# Side-chain recognition between a nanobody and a PemK-like toxin

The target was a PemK-like, MazF-like toxin of a type II toxin-antitoxin system from Alphaproteobacteria.

Target sequence: MAADVWRYPYLWHCQHGDGDTEGRKARPVAFVAVLPGKAEGTNLFILAITSPQPGRDRVAVGVPEIERRGAGLDAIPLWIIVDEYNHDILESSAYFEPGARIGAFSPSFHKKVMSAFMATVRAGQSKAIPRAD

Starting nanobody, numbered sequentially along the chain: EVQLVESGGGLVQPGGSLRLSCAASGFVLNALSNIGWVRRAPGKGEELVAYIHAVLKVTWYADSVKGRFTISADISKNTAYLQMNSLRVEDTAVYYCARDFLQRGGRYEADYWGQGTLVTVSS

Computed backbone of the complex, before any changes:
Amino acid sequence: MAADVWRYPYLWHCQHGDGDTEGRKARPVAFVAVLPGKAEGTNLFILAITSPQPGRDRVAVGVPEIERRGAGLDAIPLWIIVDEYNHDILESSAYFEPGARIGAFSPSFHKKVMSAFMATVRAGQSKAIPRAD
Amino acid sequence: EVQLVESGGGLVQPGGSLRLSCAASGFVLNALSNIGWVRRAPGKGEELVAYIHAVLKVTWYADSVKGRFTISADISKNTAYLQMNSLRVEDTAVYYCARDFLQRGGRYEADYWGQGTLVTVSS
């Protein structure tokens, strides 16, 4: 599941701040981390994949062509946004849909994305968006 | 009705230890929150001391406390802890627990704050 690419109705931090709880249409997302919890279930850390080049105020990782093709993504420039994430619980998710898996990134690219994501968390620069409630 | 309640402050001699607790209610320590500690000392400004993301197990420490303080969390008890070892007179401050620290441009923000607990390090 980690390194997976799924279709998921990702909710941007700015949308959540405006009171939106549903997210937009399903879009490709990366599951950067999948961590078992005890009582809460399996924690999903979900990053947006976007085609517009992110602004300079965002932290993002570009998706190499070989990784786009390997994961079954469109043949256009794509970026993974690592300065925000959606948090969901796999077992109780209202938004996770069986059969919506697109593919997966290679282990080496996933490690690069995870390292960038964890750096934003360590620096206090990652915004969490709740989907488990 | 988010609440953070600090405890564990007190008077201790230099070189001693204290453990501060931050009991959270109205939310769960999980993927949605980091939690940490800020201190205010007389005649000094505010200093972000440490924070933790309990699920990702990511920690951050101010240089002034690295190697001496350890932050931890017990999700089952909804509580964060600050273990303070090798205490110095300059660690004397009111310590506040706070939630959802974000850092931008060398500044930080948090959305909920506790009442504070006094730590006095004195001979």

All structures and outcomes came from computational prediction, and none was confirmed by experiment.

## The far end of CDR3

Round 1 tested G106D+Y108F+E109S, and the predicted outcome, relative to the starting design, was a gain. None of these binder positions held a steady contact with the target before or after, so the contacts did not explain the result. All three swaps were carried forward in the parent, the best design so far.

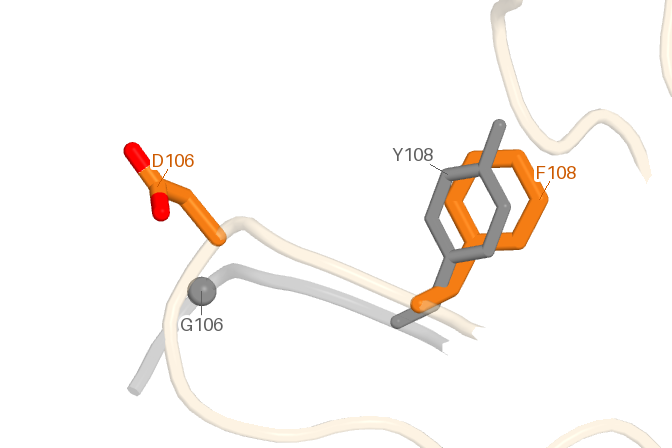
G106D and Y108F, with old side chains gray and new ones orange; target residues, blue in close-ups, are too distant to appear here. Dashes in these pictures mark polar contacts in a single prediction; the text follows the consensus of the predictions, so the two can differ.

## CDR1 and CDR2 around target Phe45 and His87

With L32H+H53W+V55F, round 2 gave the target a far looser predicted partner, for which no reliable pose emerged. In the parent, binder Leu32 lay against target His87, Ala128 and Pro130, while binder His53 and Val55 shared target Phe45. The histidine also hydrogen-bonded to target Tyr85. Larger rings may have crowded this patch, but no single swap could be blamed.

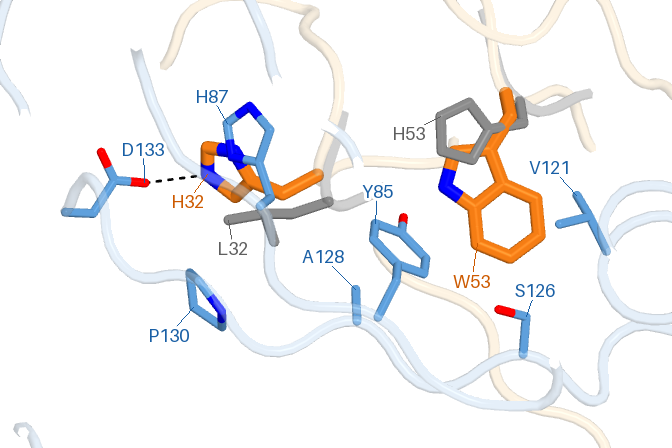
L32H and H53W near target Tyr85, His87, Val121 and Pro130.

In round 3, V55E was computed to be strongly unfavorable. Binder Val55 had rested on target Phe45, and the glutamate variant could not be placed with confidence. Burying a carboxylate against a nonpolar ring probably cost too much in lost hydration.

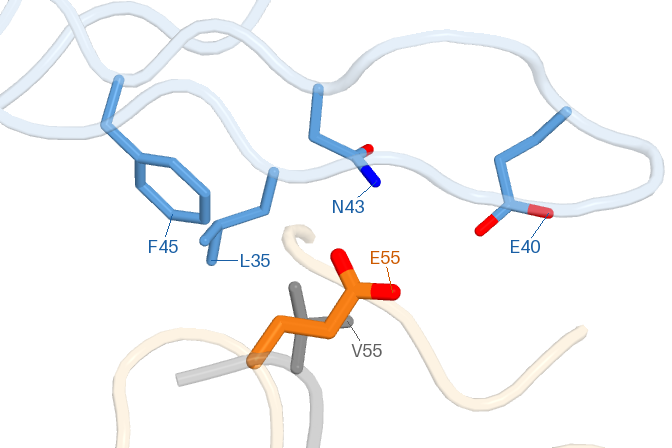
V55E laid onto the parent's pose, beside target Leu35, Glu40, Asn43 and Phe45.

When the binder took on L32Q in round 4, its predicted engagement was preserved. Glutamine kept the leucine's packing against target His87 and Pro130, lost Ala128, and added a hydrogen bond to His87. The polar gain may have offset the lost packing, and the parent stayed unchanged.

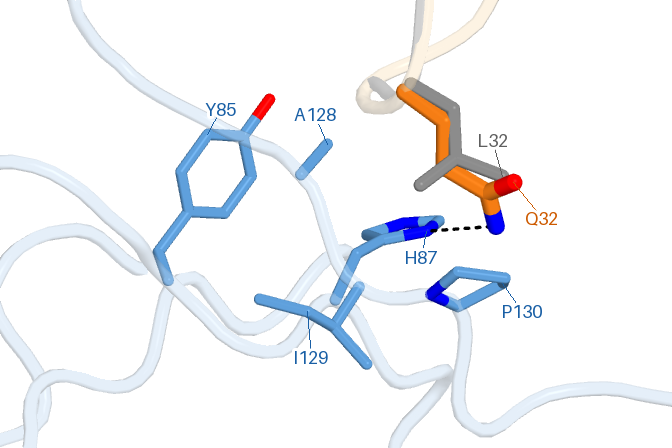
L32Q among target Tyr85, His87, Ala128 and Pro130.

## From the target's Met118 helix to its strands

After V55I+V58F+Q103I in round 5, modelled binding deteriorated sharply, leaving no dependable pose. Binder Val55 had touched target Phe45, binder Val58 had fitted against target Met118, Val121 and Arg122, and binder Gln103 had shared a backbone hydrogen bond with target Gly124. Extra bulk at the valine sites was a plausible, though unisolated, cause.

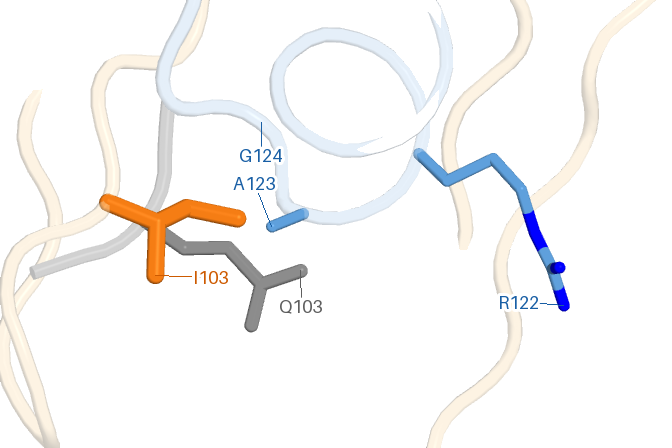
Q103I beside target Arg122, Ala123 and Gly124.

For L32V+V58K in round 6, the predicted outcome was a large gain. Binder Val32 only grazed target Tyr85 and Ala128, and the contacts of CDR1 shifted. Binder Ala31 gave up its packing against target Phe45 and His87 and its backbone bond to Tyr85. Instead, binder Asn30 met target Glu40, hydrogen-bonded to Asn43, and bonded through its backbone to His87.

Binder Lys58 still touched target Met118 and Val121 but brought a positive charge close to Arg122. The new CDR1 contacts may have outweighed that repulsion, although this round alone could not separate the swaps. Both entered the parent.

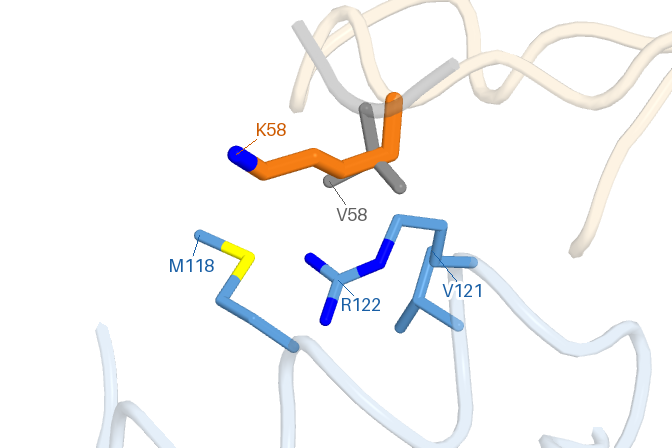
V58K against target Met118, Val121 and Arg122.

Round 7 applied V32L, which made the nanobody a much looser partner in the prediction. The valine's light touch gave way to an uncertain pose, suggesting that leucine did not fit the rearranged loop. Leucine had been tolerated alongside binder Val58, so its cost may have been compounded by Lys58.

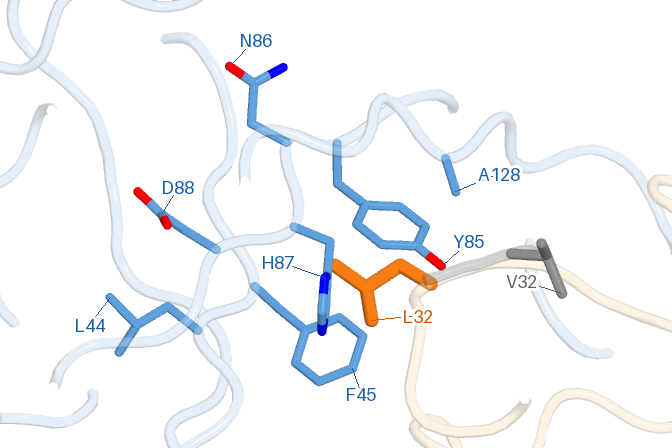
V32L laid onto the parent's pose, near target Phe45, Tyr85, His87 and Ala128.

## CDR3 and CDR1 along target Ala123 to Pro130

In round 8, L102N+Q103I+D106S was predicted to be highly unfavorable. Binder Leu102 had leaned on target Lys127, whereas asparagine merely brushed Gly124. Binder Gln103 had hydrogen-bonded to the backbone of target Ala123 and Gly124, whereas isoleucine scarcely reached Ala123. Binder position 106 had no steady contact in either form. The lost packing and bonds probably weakened the hold of CDR3, in unknown shares.

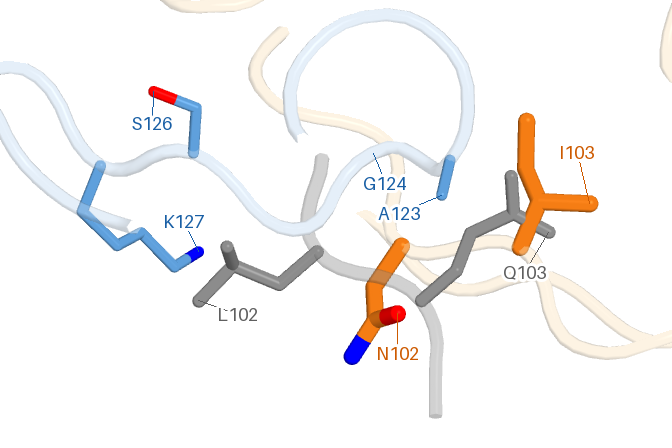
L102N and Q103I near target Ala123, Gly124, Ser126 and Lys127.

With S33W in round 9, engagement was expected to be severely impaired. Binder Ser33 had sat against target Ala128, and the variant had no convincing placement. An indole was probably too large for a site so near the target strand.

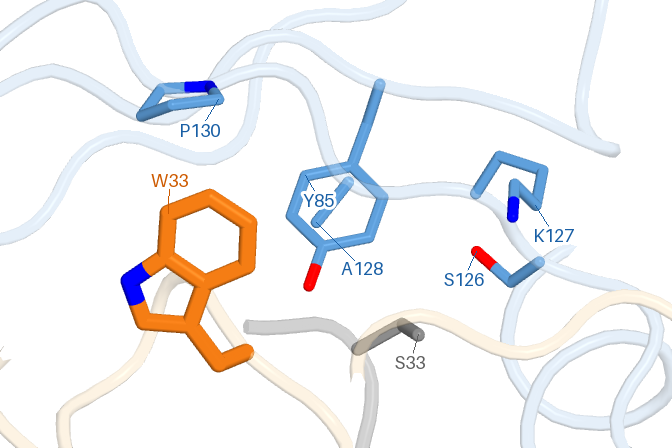
S33W beside target Tyr85, Lys127, Ala128 and Pro130.

After A31I+Y51D+Q103L in round 10, computed binding fell steeply and the pose became unreliable. Binder Ala31 had made only glancing contacts, but binder Tyr51 had hydrogen-bonded to the backbone of target Arg122 and Gly124. Aspartate was probably too short to do likewise, and leucine lacked the side-chain amide of binder Gln103. The individual costs remained unresolved.

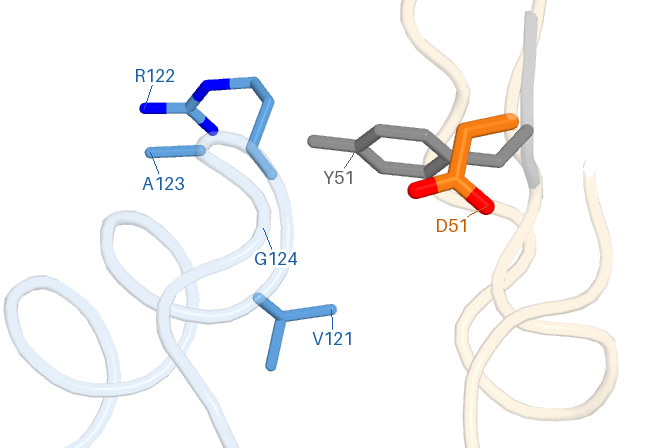
Y51D laid onto the parent's pose, next to target Val121, Arg122, Ala123 and Gly124.

The predicted outcome for V32F in round 11 was a heavy loss. Binder Val32 had just reached target Tyr85 and Ala128, yet phenylalanine yielded no trustworthy complex. As with leucine, sparse contact apparently did not mean spare room.

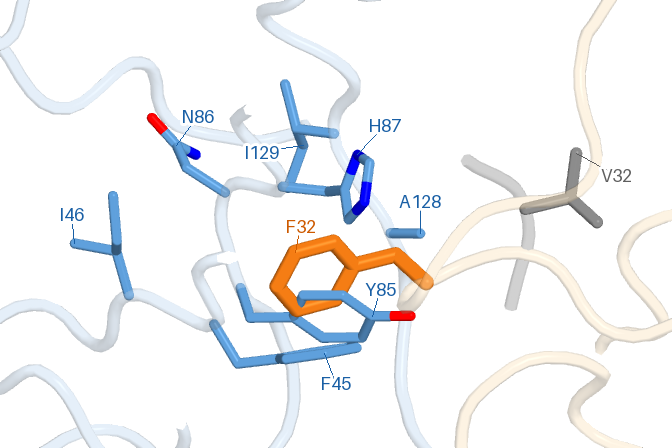
V32F laid onto the parent's pose, among target Phe45, Tyr85, His87 and Ala128.

Round 12 introduced S33P+V55I+Q103P and produced a far weaker predicted partner, without a settled pose. Binder Ser33 had touched target Ala128, and binder Val55 had nestled among target Leu35, Asn43 and Phe45. Proline restricts the backbone and lacks an amide hydrogen, so it may have distorted CDR1 or disturbed the bond between binder Gln103 and target Gly124.

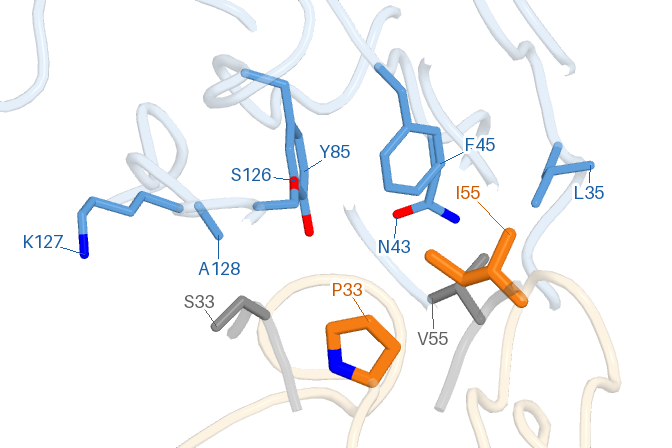
S33P and V55I with target Leu35, Asn43, Phe45 and Ala128.

In round 13, N30G+S33Y was modelled as very unfavorable, and no clear binding arrangement remained. Glycine removed the binder side chain that had hydrogen-bonded to target Asn43, while tyrosine put a large ring where serine had met target Ala128. Either could have sufficed, and the second echoed S33W.

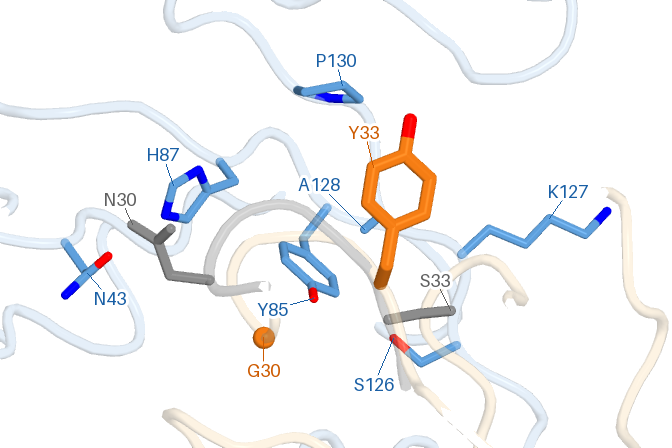
N30G and S33Y laid onto the parent's pose, near target Asn43, Tyr85, His87 and Ala128.

## CDR2 between target Phe45 and the helix

When the binder took on V55I alone in round 14, predicted engagement was impaired. Isoleucine kept the valine's contacts with target Asn43 and Phe45 but lost Leu35. Binder Asn30 also lost its hold on target Glu40 and Asn43, and binder Gln103 its bond to target Ala123. One added methylene seemed enough to shift the wider interface.

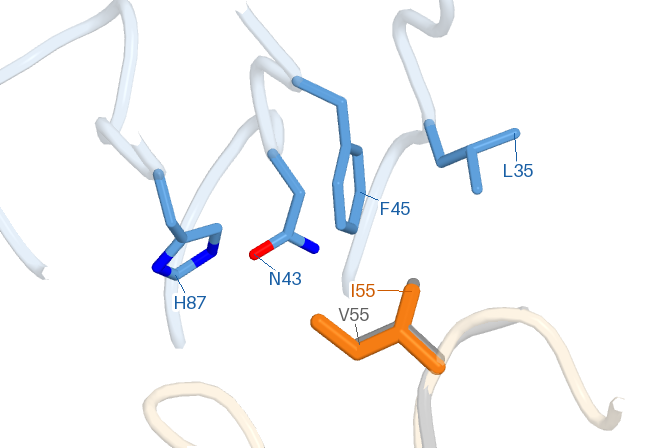
V55I among target Leu35, Asn43, Phe45 and His87.

After L56D in round 15, modelled binding worsened greatly, and the nanobody could not be reliably positioned. Binder Leu56 had occupied a hydrophobic patch formed by target Phe45, Phe117, Met118 and Val121. A short, charged aspartate presumably neither filled it nor found a polar partner there.

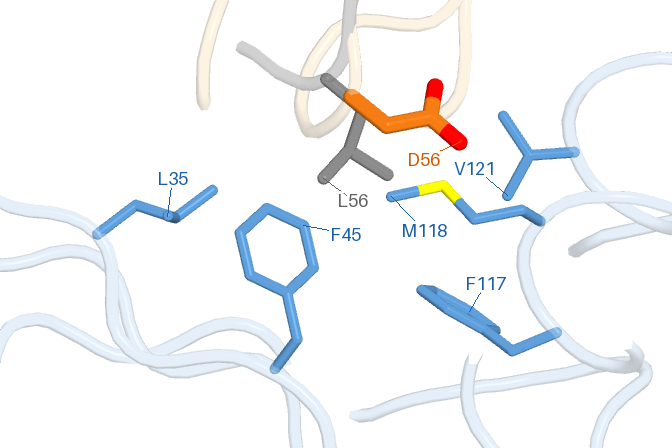
L56D laid onto the parent's pose, facing target Phe45, Phe117, Met118 and Val121.

For K58V in round 16, the computed outcome was a gain, and the swap was kept. Valine retained the contacts with target Met118 and Val121 and packed against Arg122, probably relieving the repulsion between like charges. The new parent differed from the round 1 design only by L32V, which tied the improvement in round 6 to that swap.

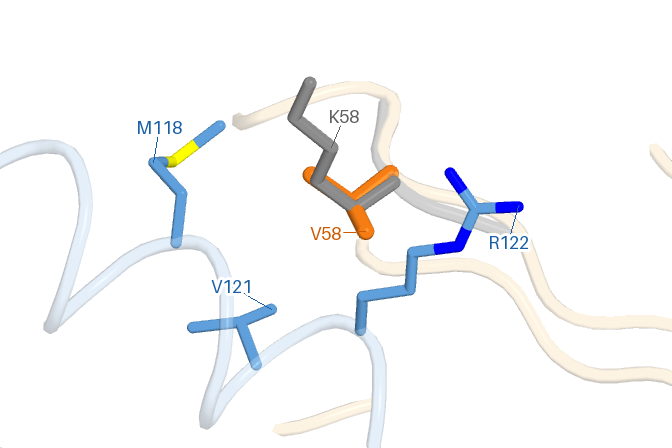
K58V against target Met118, Val121 and Arg122.

With H53W+V55N, round 17 offered the target a much looser predicted partner whose pose was uncertain. Binder His53 had touched target Phe45 and Val121 while hydrogen-bonding to Tyr85, a geometry that tryptophan probably could not match. Asparagine also made the binder's nonpolar contact with target Leu35 and Phe45 polar. Neither swap was tested alone.

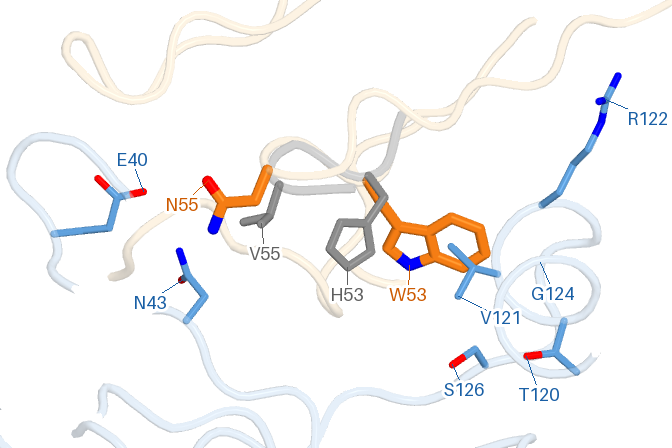
H53W and V55N laid onto the parent's pose, near target Glu40, Asn43, Val121 and Arg122.

## The whole interface

The best design carried L32V+G106D+Y108F+E109S. Its interface was confidently modelled, and its predicted binding was far better than that of the start.

Final sequence: EVQLVESGGGLVQPGGSLRLSCAASGFVLNAVSNIGWVRRAPGKGEELVAYIHAVLKVTWYADSVKGRFTISADISKNTAYLQMNSLRVEDTAVYYCARDFLQRGDRFSADYWGQGTLVTVSS

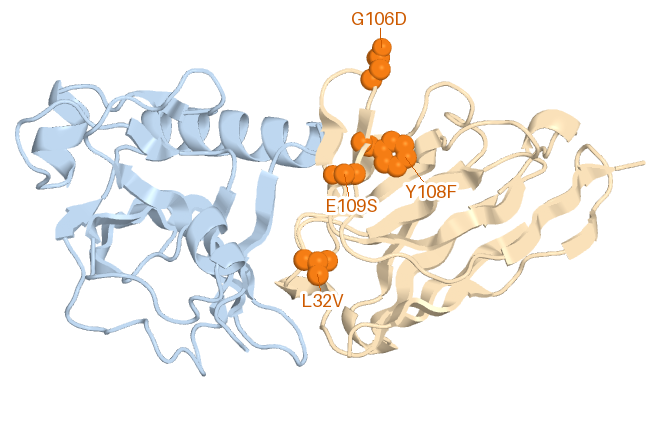
The final complex, with the target pale blue, the binder pale orange and side chains that differ from the start as orange spheres.

The predictions favored a closely fitted, nonpolar CDR2, with binder Val55, Leu56 and Val58 covering the target from Leu35 and Phe45 to Met118 and Val121. Around this core, binder Asn30, Tyr51, His53 and Gln103 supplied hydrogen bonds, and Leu102 leaned on target Lys127, although these five were changed only in combinations. In CDR1, the predictions preferred the compact Val32 and Ser33, with the valine apparently letting Asn30 reach the target.

The changes to avoid were acidic side chains at binder positions 55 and 56, a positive charge at 58 beside target Arg122, large rings at 32 and 33, and even slight extra bulk at 32 or 55.